# Point mutations in a minibinder against ribosomal protein uL24

The target was large ribosomal subunit protein uL24 from Candidatus Berkelbacteria.

Target sequence: MKLKKNDNIMVISGRDKGKTGLIERVFGDDNKIVIKGVALAKKHVKPSQKNPQGGIIEINQKISASNVMILCPSCGKPSKIAAKITEKGKNRVCKKCGASLEAVK

Starting minibinder sequence: GPPEEEEFEELFPDPELRALLRSIFLTSRNLARRVGPPEAAGSFYRNSVRAVAEERGLSERALRYLRRRGRRIAASLSPEDRRIFLRALAQ

Co-folded model of the target and the binder:
């Protein structure tokens, strides 16, 4: 799977089409991802130490990675990911503008 | 300006977190200004800040800074786009 935690993404198909966010977690075996604030489902929980009042919480459901595209920080467009091979390894780049998609410190 | 950048570095001393936040600021700004829709840009900013806050446990001062930064992005938009962006940001 080309997608990684903290990638900027937009949902391009399905019920969450048009929604955006950061990848919280990647499930490579299932080709699924979790995006914070997207595909929310409500769950009733009983009172506990973590939630003494109980009530309704929202959880992020898994969605198919094929339903999303990366949002390139440089051009701002939803794009496919291309690979650029360097001496240090394989870097992900925006297919539309060629900018690096790797985290910069 | 320089005071805002100094505050950013003070509030977020971890350079890795600053790099993530700068990516969030830039993506939201470019999405809102160049591509749209402004709703998607606002939702992206809100969801991203929420994810950072939950993972890192941000102070109220840090959260206030990030909210202010989001409003600055909105201020650069047309009045209609600003309204849509801010509505998405608040959800």

All structures and binding outcomes described here were computed, and none was measured experimentally.

## L20K

L20K placed a positive charge in helix 2 of the binder. Leu20 had no assignable contacts because the starting design could not be placed reliably on the target. Predicted affinity fell with this mutation. The mutant also lacked a defined binding mode, so contacts could not explain the decline.

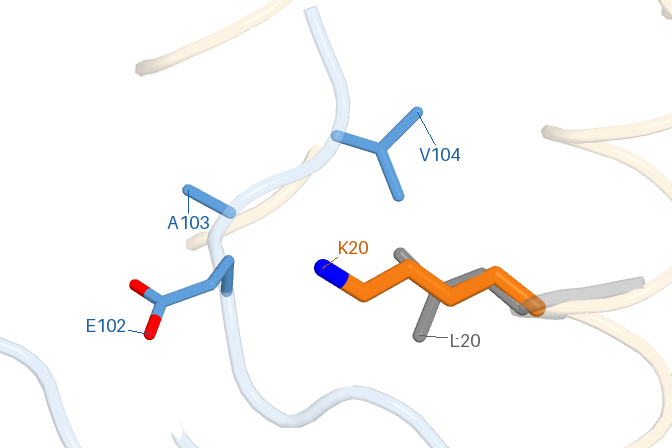
L20K near target Glu102, Ala103 and Val104, with the earlier binder overlaid on the new pose, the old side chain in gray, the new one in orange and target residues in blue. Here and below, any dashes link polar atoms that lie close in one sampled model; the text follows the consensus of the predictions, so the two can differ.

## P37D

P37D replaced a loop proline of the starting design, likewise without assignable contacts, with aspartate. Predicted binding was greatly improved, and this mutant became the parent sequence. The binder now adopted a defined pose, although Asp37 only grazed target Met10. The benefit was probably indirect: removing proline's backbone constraint or adding a charge may have let helices 2 and 3 settle against the target.

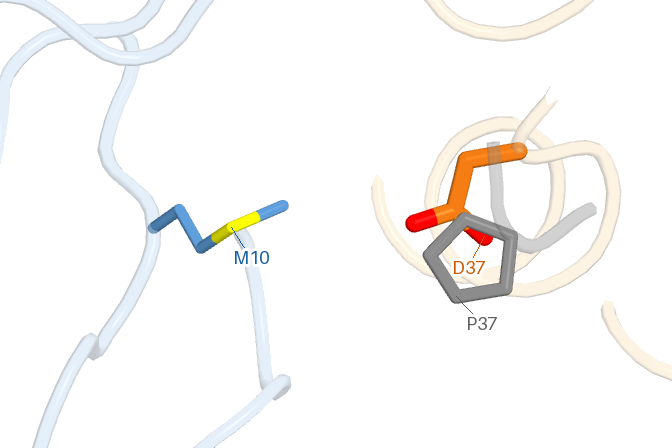
P37D shown with target Met10.

## S23K

Ser23, in binder helix 2, formed a hydrogen bond with target Asn8, and S23K exchanged it for a long, cationic residue. The model suggested an affinity far lower than that of the parent sequence. No reliable complex emerged, plausibly because lysine could not reproduce the short-range bond of the serine hydroxyl.

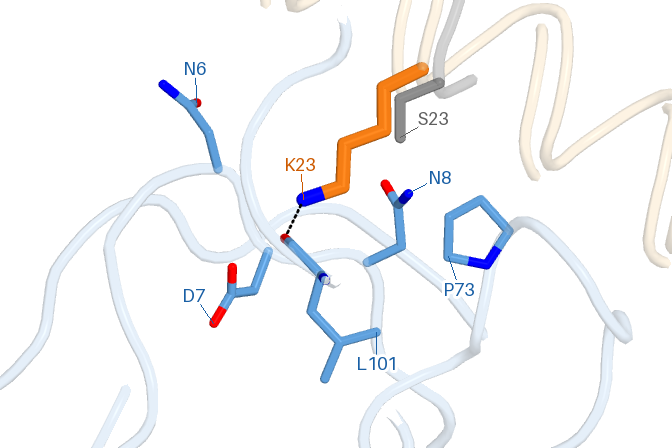
S23K shown with target Asn6, Asp7, Asn8, Pro73 and Leu101.

## V35R

V35R introduced arginine into binder helix 2, where Val35 rested against target Gly76 and Lys77. The mutant was predicted to be a much worse binder than the parent sequence. Arg35 lay against target Met10 instead, and binder Ala19 gained packing with target Val104, while binder Ala40, Phe44 and Asn47 lost their hydrogen bonds to target Thr20. A bulky cation may have been unwelcome beside target Lys77, shifting the binder at the expense of helix 3.

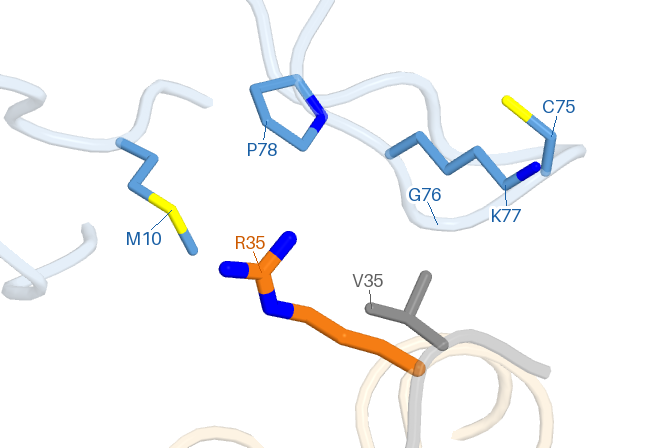
V35R shown with target Met10 and the Cys75 to Pro78 segment.

## N30E

N30E altered a residue of binder helix 2 that hydrogen-bonded to the backbone of target Pro73 and Ser74. The predicted consequence was much weaker binding. The mutant had no dependable pose. Asparagine can donate hydrogen bonds to backbone carbonyls, whereas the longer, charged glutamate cannot, which may explain the loss.

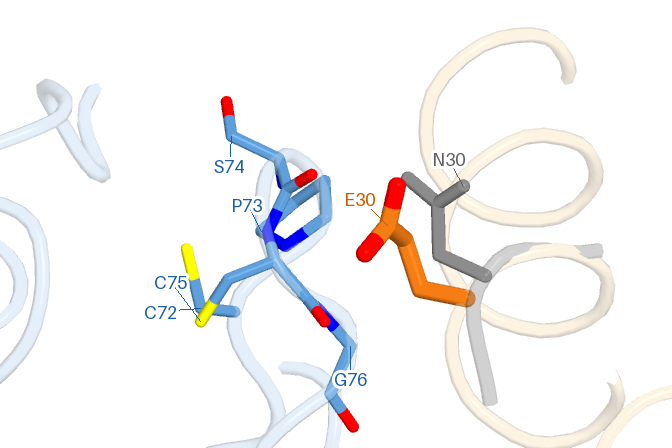
N30E overlaid on the earlier design's pose, beside target Cys72 to Gly76.

## S23Q

S23Q substituted a neutral amide for binder Ser23, a hydrogen-bond partner of target Asn8. With this mutation, computed affinity fell sharply. The binder's placement became uncertain. Glutamine can form hydrogen bonds, so polarity alone appeared insufficient, and its extra length may not have fitted.

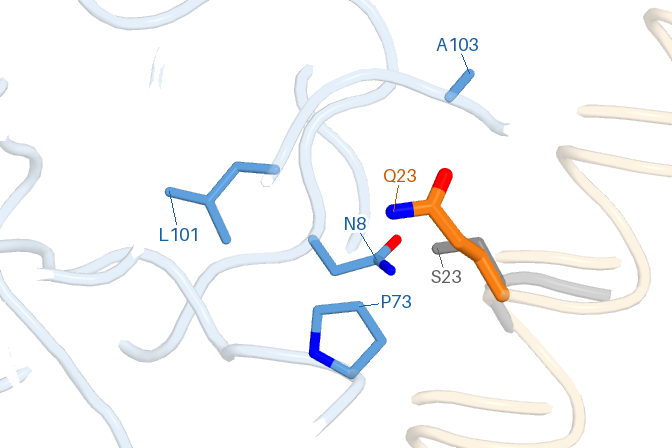
S23Q shown with target Asn8, Pro73, Leu101 and Ala103.

## S23V

S23V replaced the same serine, bonded to target Asn8, with a compact hydrophobic residue. Modelled binding was severely impaired. No clear binding mode remained. Valine lacks the hydroxyl and, like lysine and glutamine, is larger than serine, suggesting that this site favored a side chain both small and polar.

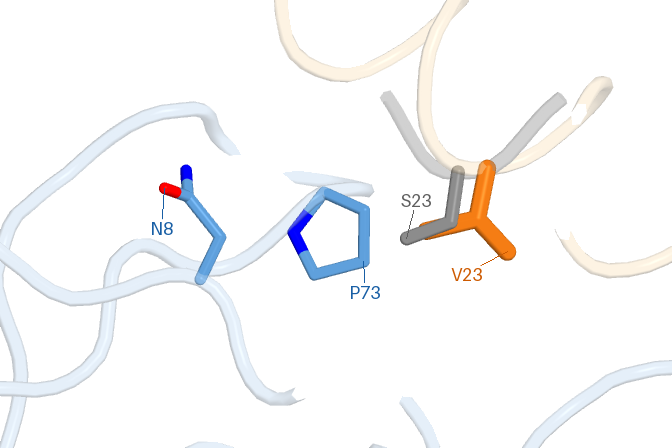
S23V shown with target Asn8 and Pro73.

## A19G

A19G removed the methyl group of Ala19, which brushed target Val104 from binder helix 2. The model indicated that affinity was left far lower than before. Gly19 kept the same marginal contact, so the contacts did not account for the result. The flexibility of glycine may have destabilized the helix.

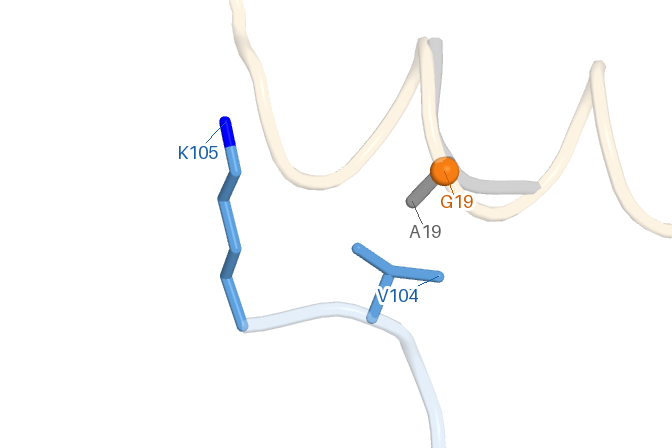
A19G shown with target Val104 and Lys105.

## F44W

Phe44, in binder helix 3, nestled against target Asn8, Thr20, Gly21, Leu22 and Leu71, and its backbone hydrogen-bonded to Thr20. F44W enlarged its aromatic side chain. This mutant was expected to bind far less well than the parent sequence. It could not be positioned with confidence, perhaps because the indole was too bulky for the helix to lie close to the target strands.

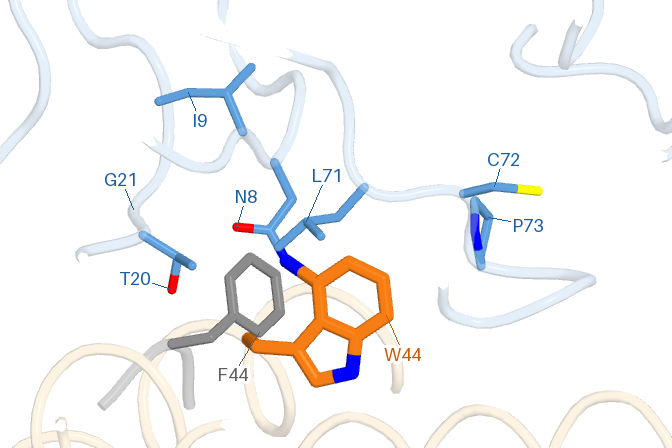
F44W shown with target residues including Asn8, Thr20, Gly21 and Leu71.

## A51V

A51V added bulk at Ala51 of binder helix 3, which sat against target Lys36. In the prediction, binding worsened greatly. The defined pose disappeared. The β-branched valine may have crowded the lysine or weakened the helix, since it favors helical structure less than alanine does.

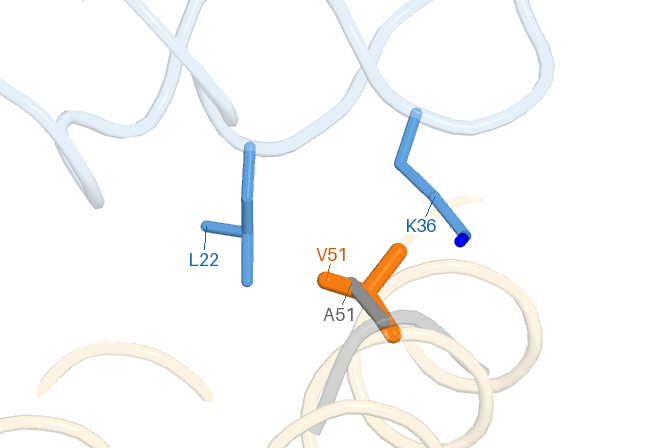
A51V shown with target Leu22 and Lys36.

## E16A

E16A removed the carboxylate of Glu16, a residue in binder helix 2 with no persistent target contact. Predicted affinity declined as a result. Ala16 also made no consistent contact, leaving the cause unclear, although a longer-range attraction to target Lys105 may have been lost.

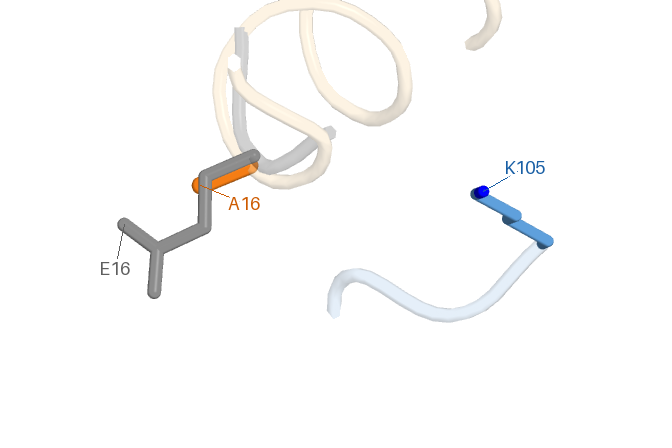
E16A shown with target Lys105.

## T27I

Thr27, in binder helix 2, hydrogen-bonded to target Asn8 and lay against both that residue and target Leu71. T27I kept the β-branch in a larger, nonpolar side chain. Computed binding was strongly impaired. No trustworthy pose was obtained, suggesting that added hydrophobic surface could not replace the hydroxyl's bond to Asn8.

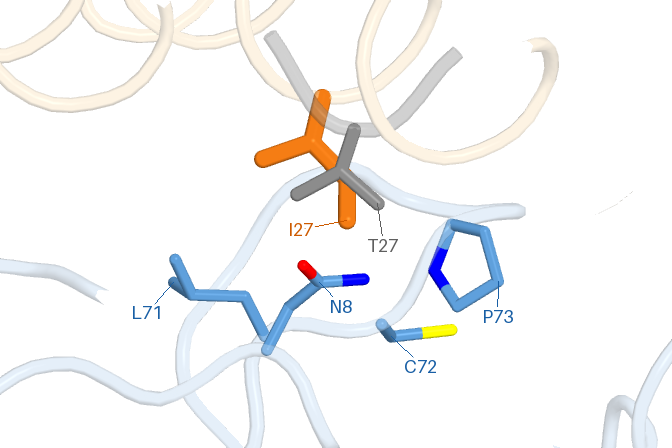
T27I shown with target Asn8, Leu71, Cys72 and Pro73.

## F44V

F44V put a small aliphatic residue in place of binder Phe44, which covered the target patch around Gly21 and Leu71. The model placed affinity far below that of the parent sequence. The complex was no longer well defined. Valine was probably too short to cover the patch, and its branching may have disfavored helix 3.

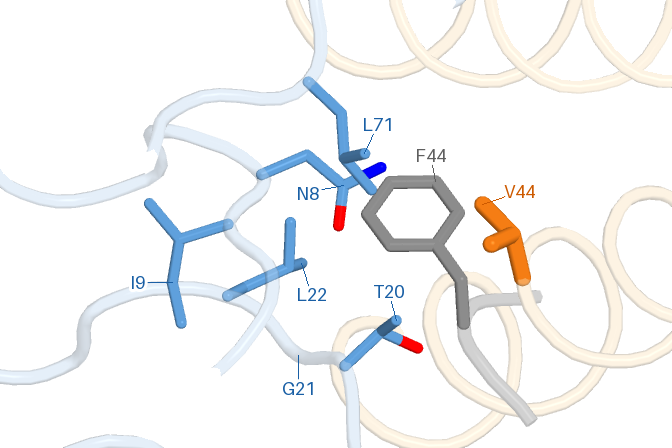
F44V shown with target Asn8, Ile9, Thr20, Gly21, Leu22 and Leu71.

## F44Y

F44Y added a hydroxyl to the ring of binder Phe44, whose neighbors included target Leu22 and Leu71. The mutant was a far poorer predicted binder than the parent sequence. Its position on the target was unresolved. The site may have lacked either room for the hydroxyl or a partner to bond with it.

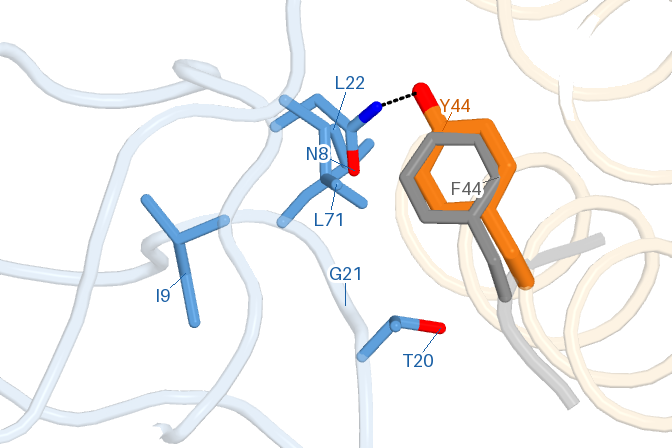
F44Y shown with target Asn8, Ile9, Thr20, Gly21, Leu22 and Leu71.

## F44L

F44L exchanged binder Phe44, seated on target Asn8, Thr20, Gly21, Leu22 and Leu71, for a medium-sized aliphatic residue. The predicted consequence was much stronger binding, and F44L joined P37D in the parent sequence. Leu44 retained contact with Asn8, Thr20 and Gly21, along with the backbone hydrogen bond to Thr20, but no longer reached Leu22 or Leu71. Fit thus appeared to matter more than breadth of contact. Leucine, smaller than the aromatics yet longer and better suited to helices than valine, may have let helix 3 sit more snugly.

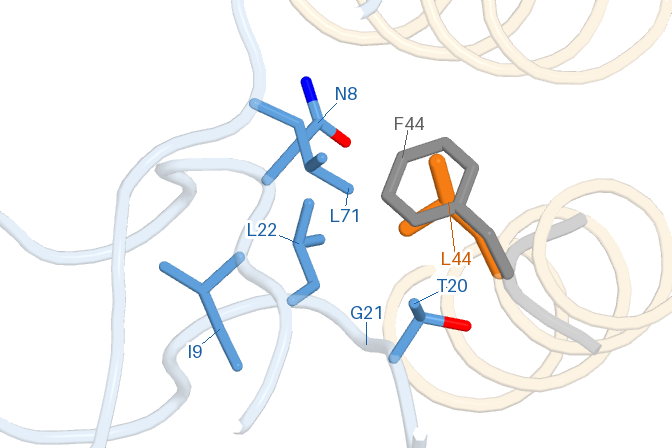
F44L shown with target Asn8, Ile9, Thr20, Gly21, Leu22 and Leu71.

## S48E

S48E introduced glutamate at Ser48 of binder helix 3, which leaned on target Leu22. With this change, predicted affinity dropped steeply from that of the new parent sequence. No reliable pose remained, possibly because a larger, charged group was costly to bury against leucine.

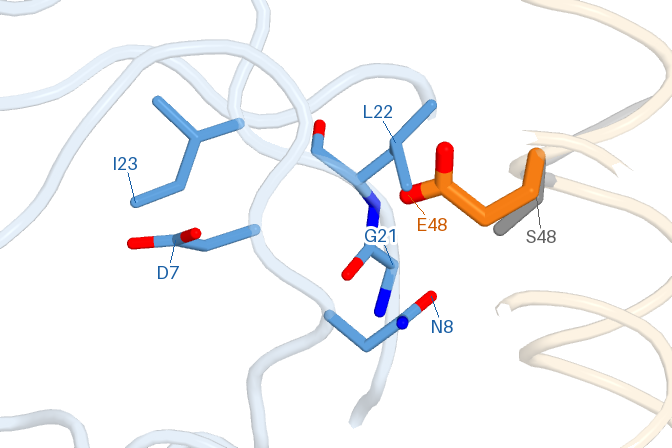
S48E overlaid on the earlier design's pose, near target Asp7, Asn8, Gly21, Leu22 and Ile23.

## S43A

S43A removed the hydroxyl of Ser43, which made glancing contact with target Thr20 from binder helix 3. Predicted binding was essentially preserved, and the mutation was not carried forward. Ala43 touched Thr20 just as lightly, suggesting that the hydroxyl contributed little.

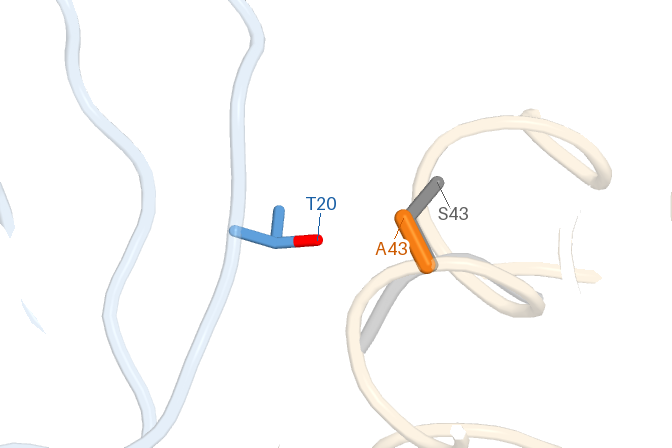
S43A shown with target Thr20.

## P15D

P15D placed aspartate early in binder helix 2, where Pro15 skimmed target Lys105. The model suggested a much lower affinity than before. The binder lost its defined placement despite the prospect of a charge pair. So slight a contact did not explain this, and proline may instead have helped shape the start of the helix.

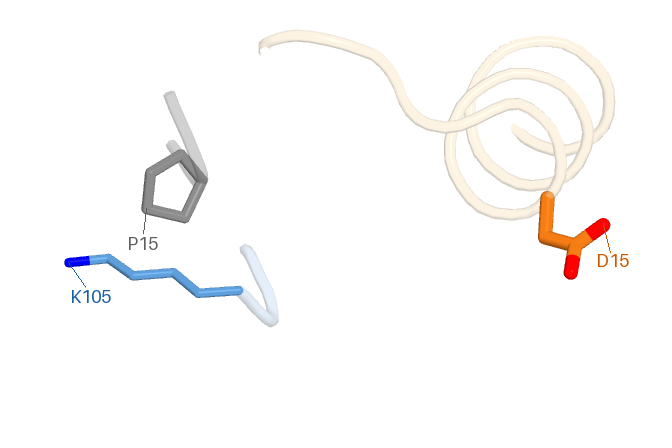
P15D overlaid on the earlier design's pose, beside target Lys105.

## N47R

N47R substituted arginine for Asn47 of binder helix 3, which hydrogen-bonded to the backbone of target Thr20. The mutant was predicted to be a much weaker binder than the parent sequence. Arg47 kept that bond and added contact with target Gly37, so its contacts offered no explanation. Repulsion from target Lys19 and Lys36, or the cost of ordering a long side chain, may have contributed.

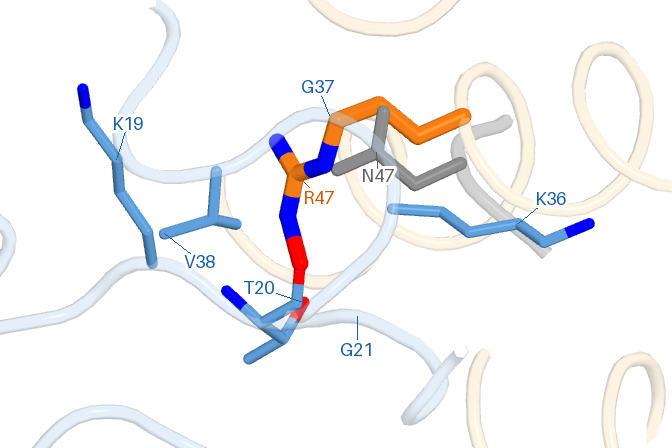
N47R shown with target Lys19 to Gly21 and Lys36 to Val38.

## P37D with F44L

The best design carried P37D and F44L. It had a confidently modelled interface and was predicted to bind far better than the starting design.

Final sequence: GPPEEEEFEELFPDPELRALLRSIFLTSRNLARRVGDPEAAGSLYRNSVRAVAEERGLSERALRYLRRRGRRIAASLSPEDRRIFLRALAQ

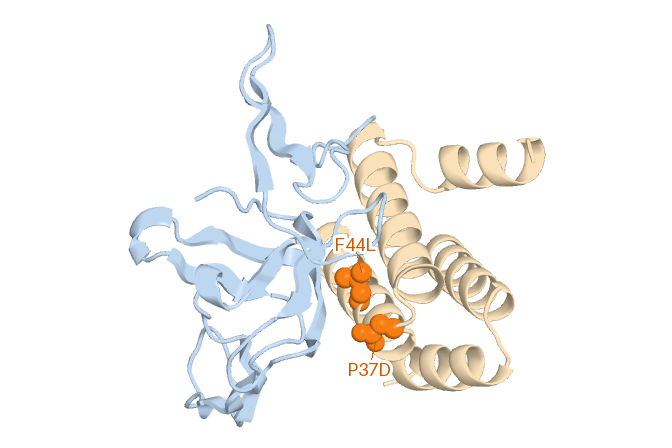
The final complex, with the target in pale blue, the binder in pale orange and the side chains changed by P37D and F44L as orange spheres.

The predictions favored a binder that laid helices 2 and 3 across the target's strands and adjoining loops. Helix 2 called for short polar side chains: Ser23 and Thr27 to bond with target Asn8, and Asn30 to bond with the backbone of target Pro73 and Ser74. Helix 3 did best with leucine at position 44, over target Asn8, Thr20 and Gly21, while binder Ala40, Leu44 and Asn47 hydrogen-bonded to Thr20. Compact residues were preferred where binder Val35, Ser48 and Ala51 met the target, and aspartate was preferred to proline at loop position 37.

Other contacts in the final model included binder Leu20 and Ile24 against target Leu22, and salt bridges from binder Glu16, Glu54 and Glu55 to target Lys105, Lys36 and Lys5, respectively. Of these glutamates, only Glu16 was varied.

In the binder, the predictions argued against enlarging the residues at positions 23, 27, 30, 48 and 51, placing arginine at 35 or 47, and choosing an aromatic residue or valine at 44. They also favored keeping Pro15 and Ala19, whose replacement was costly even though they had only lightly touched the target.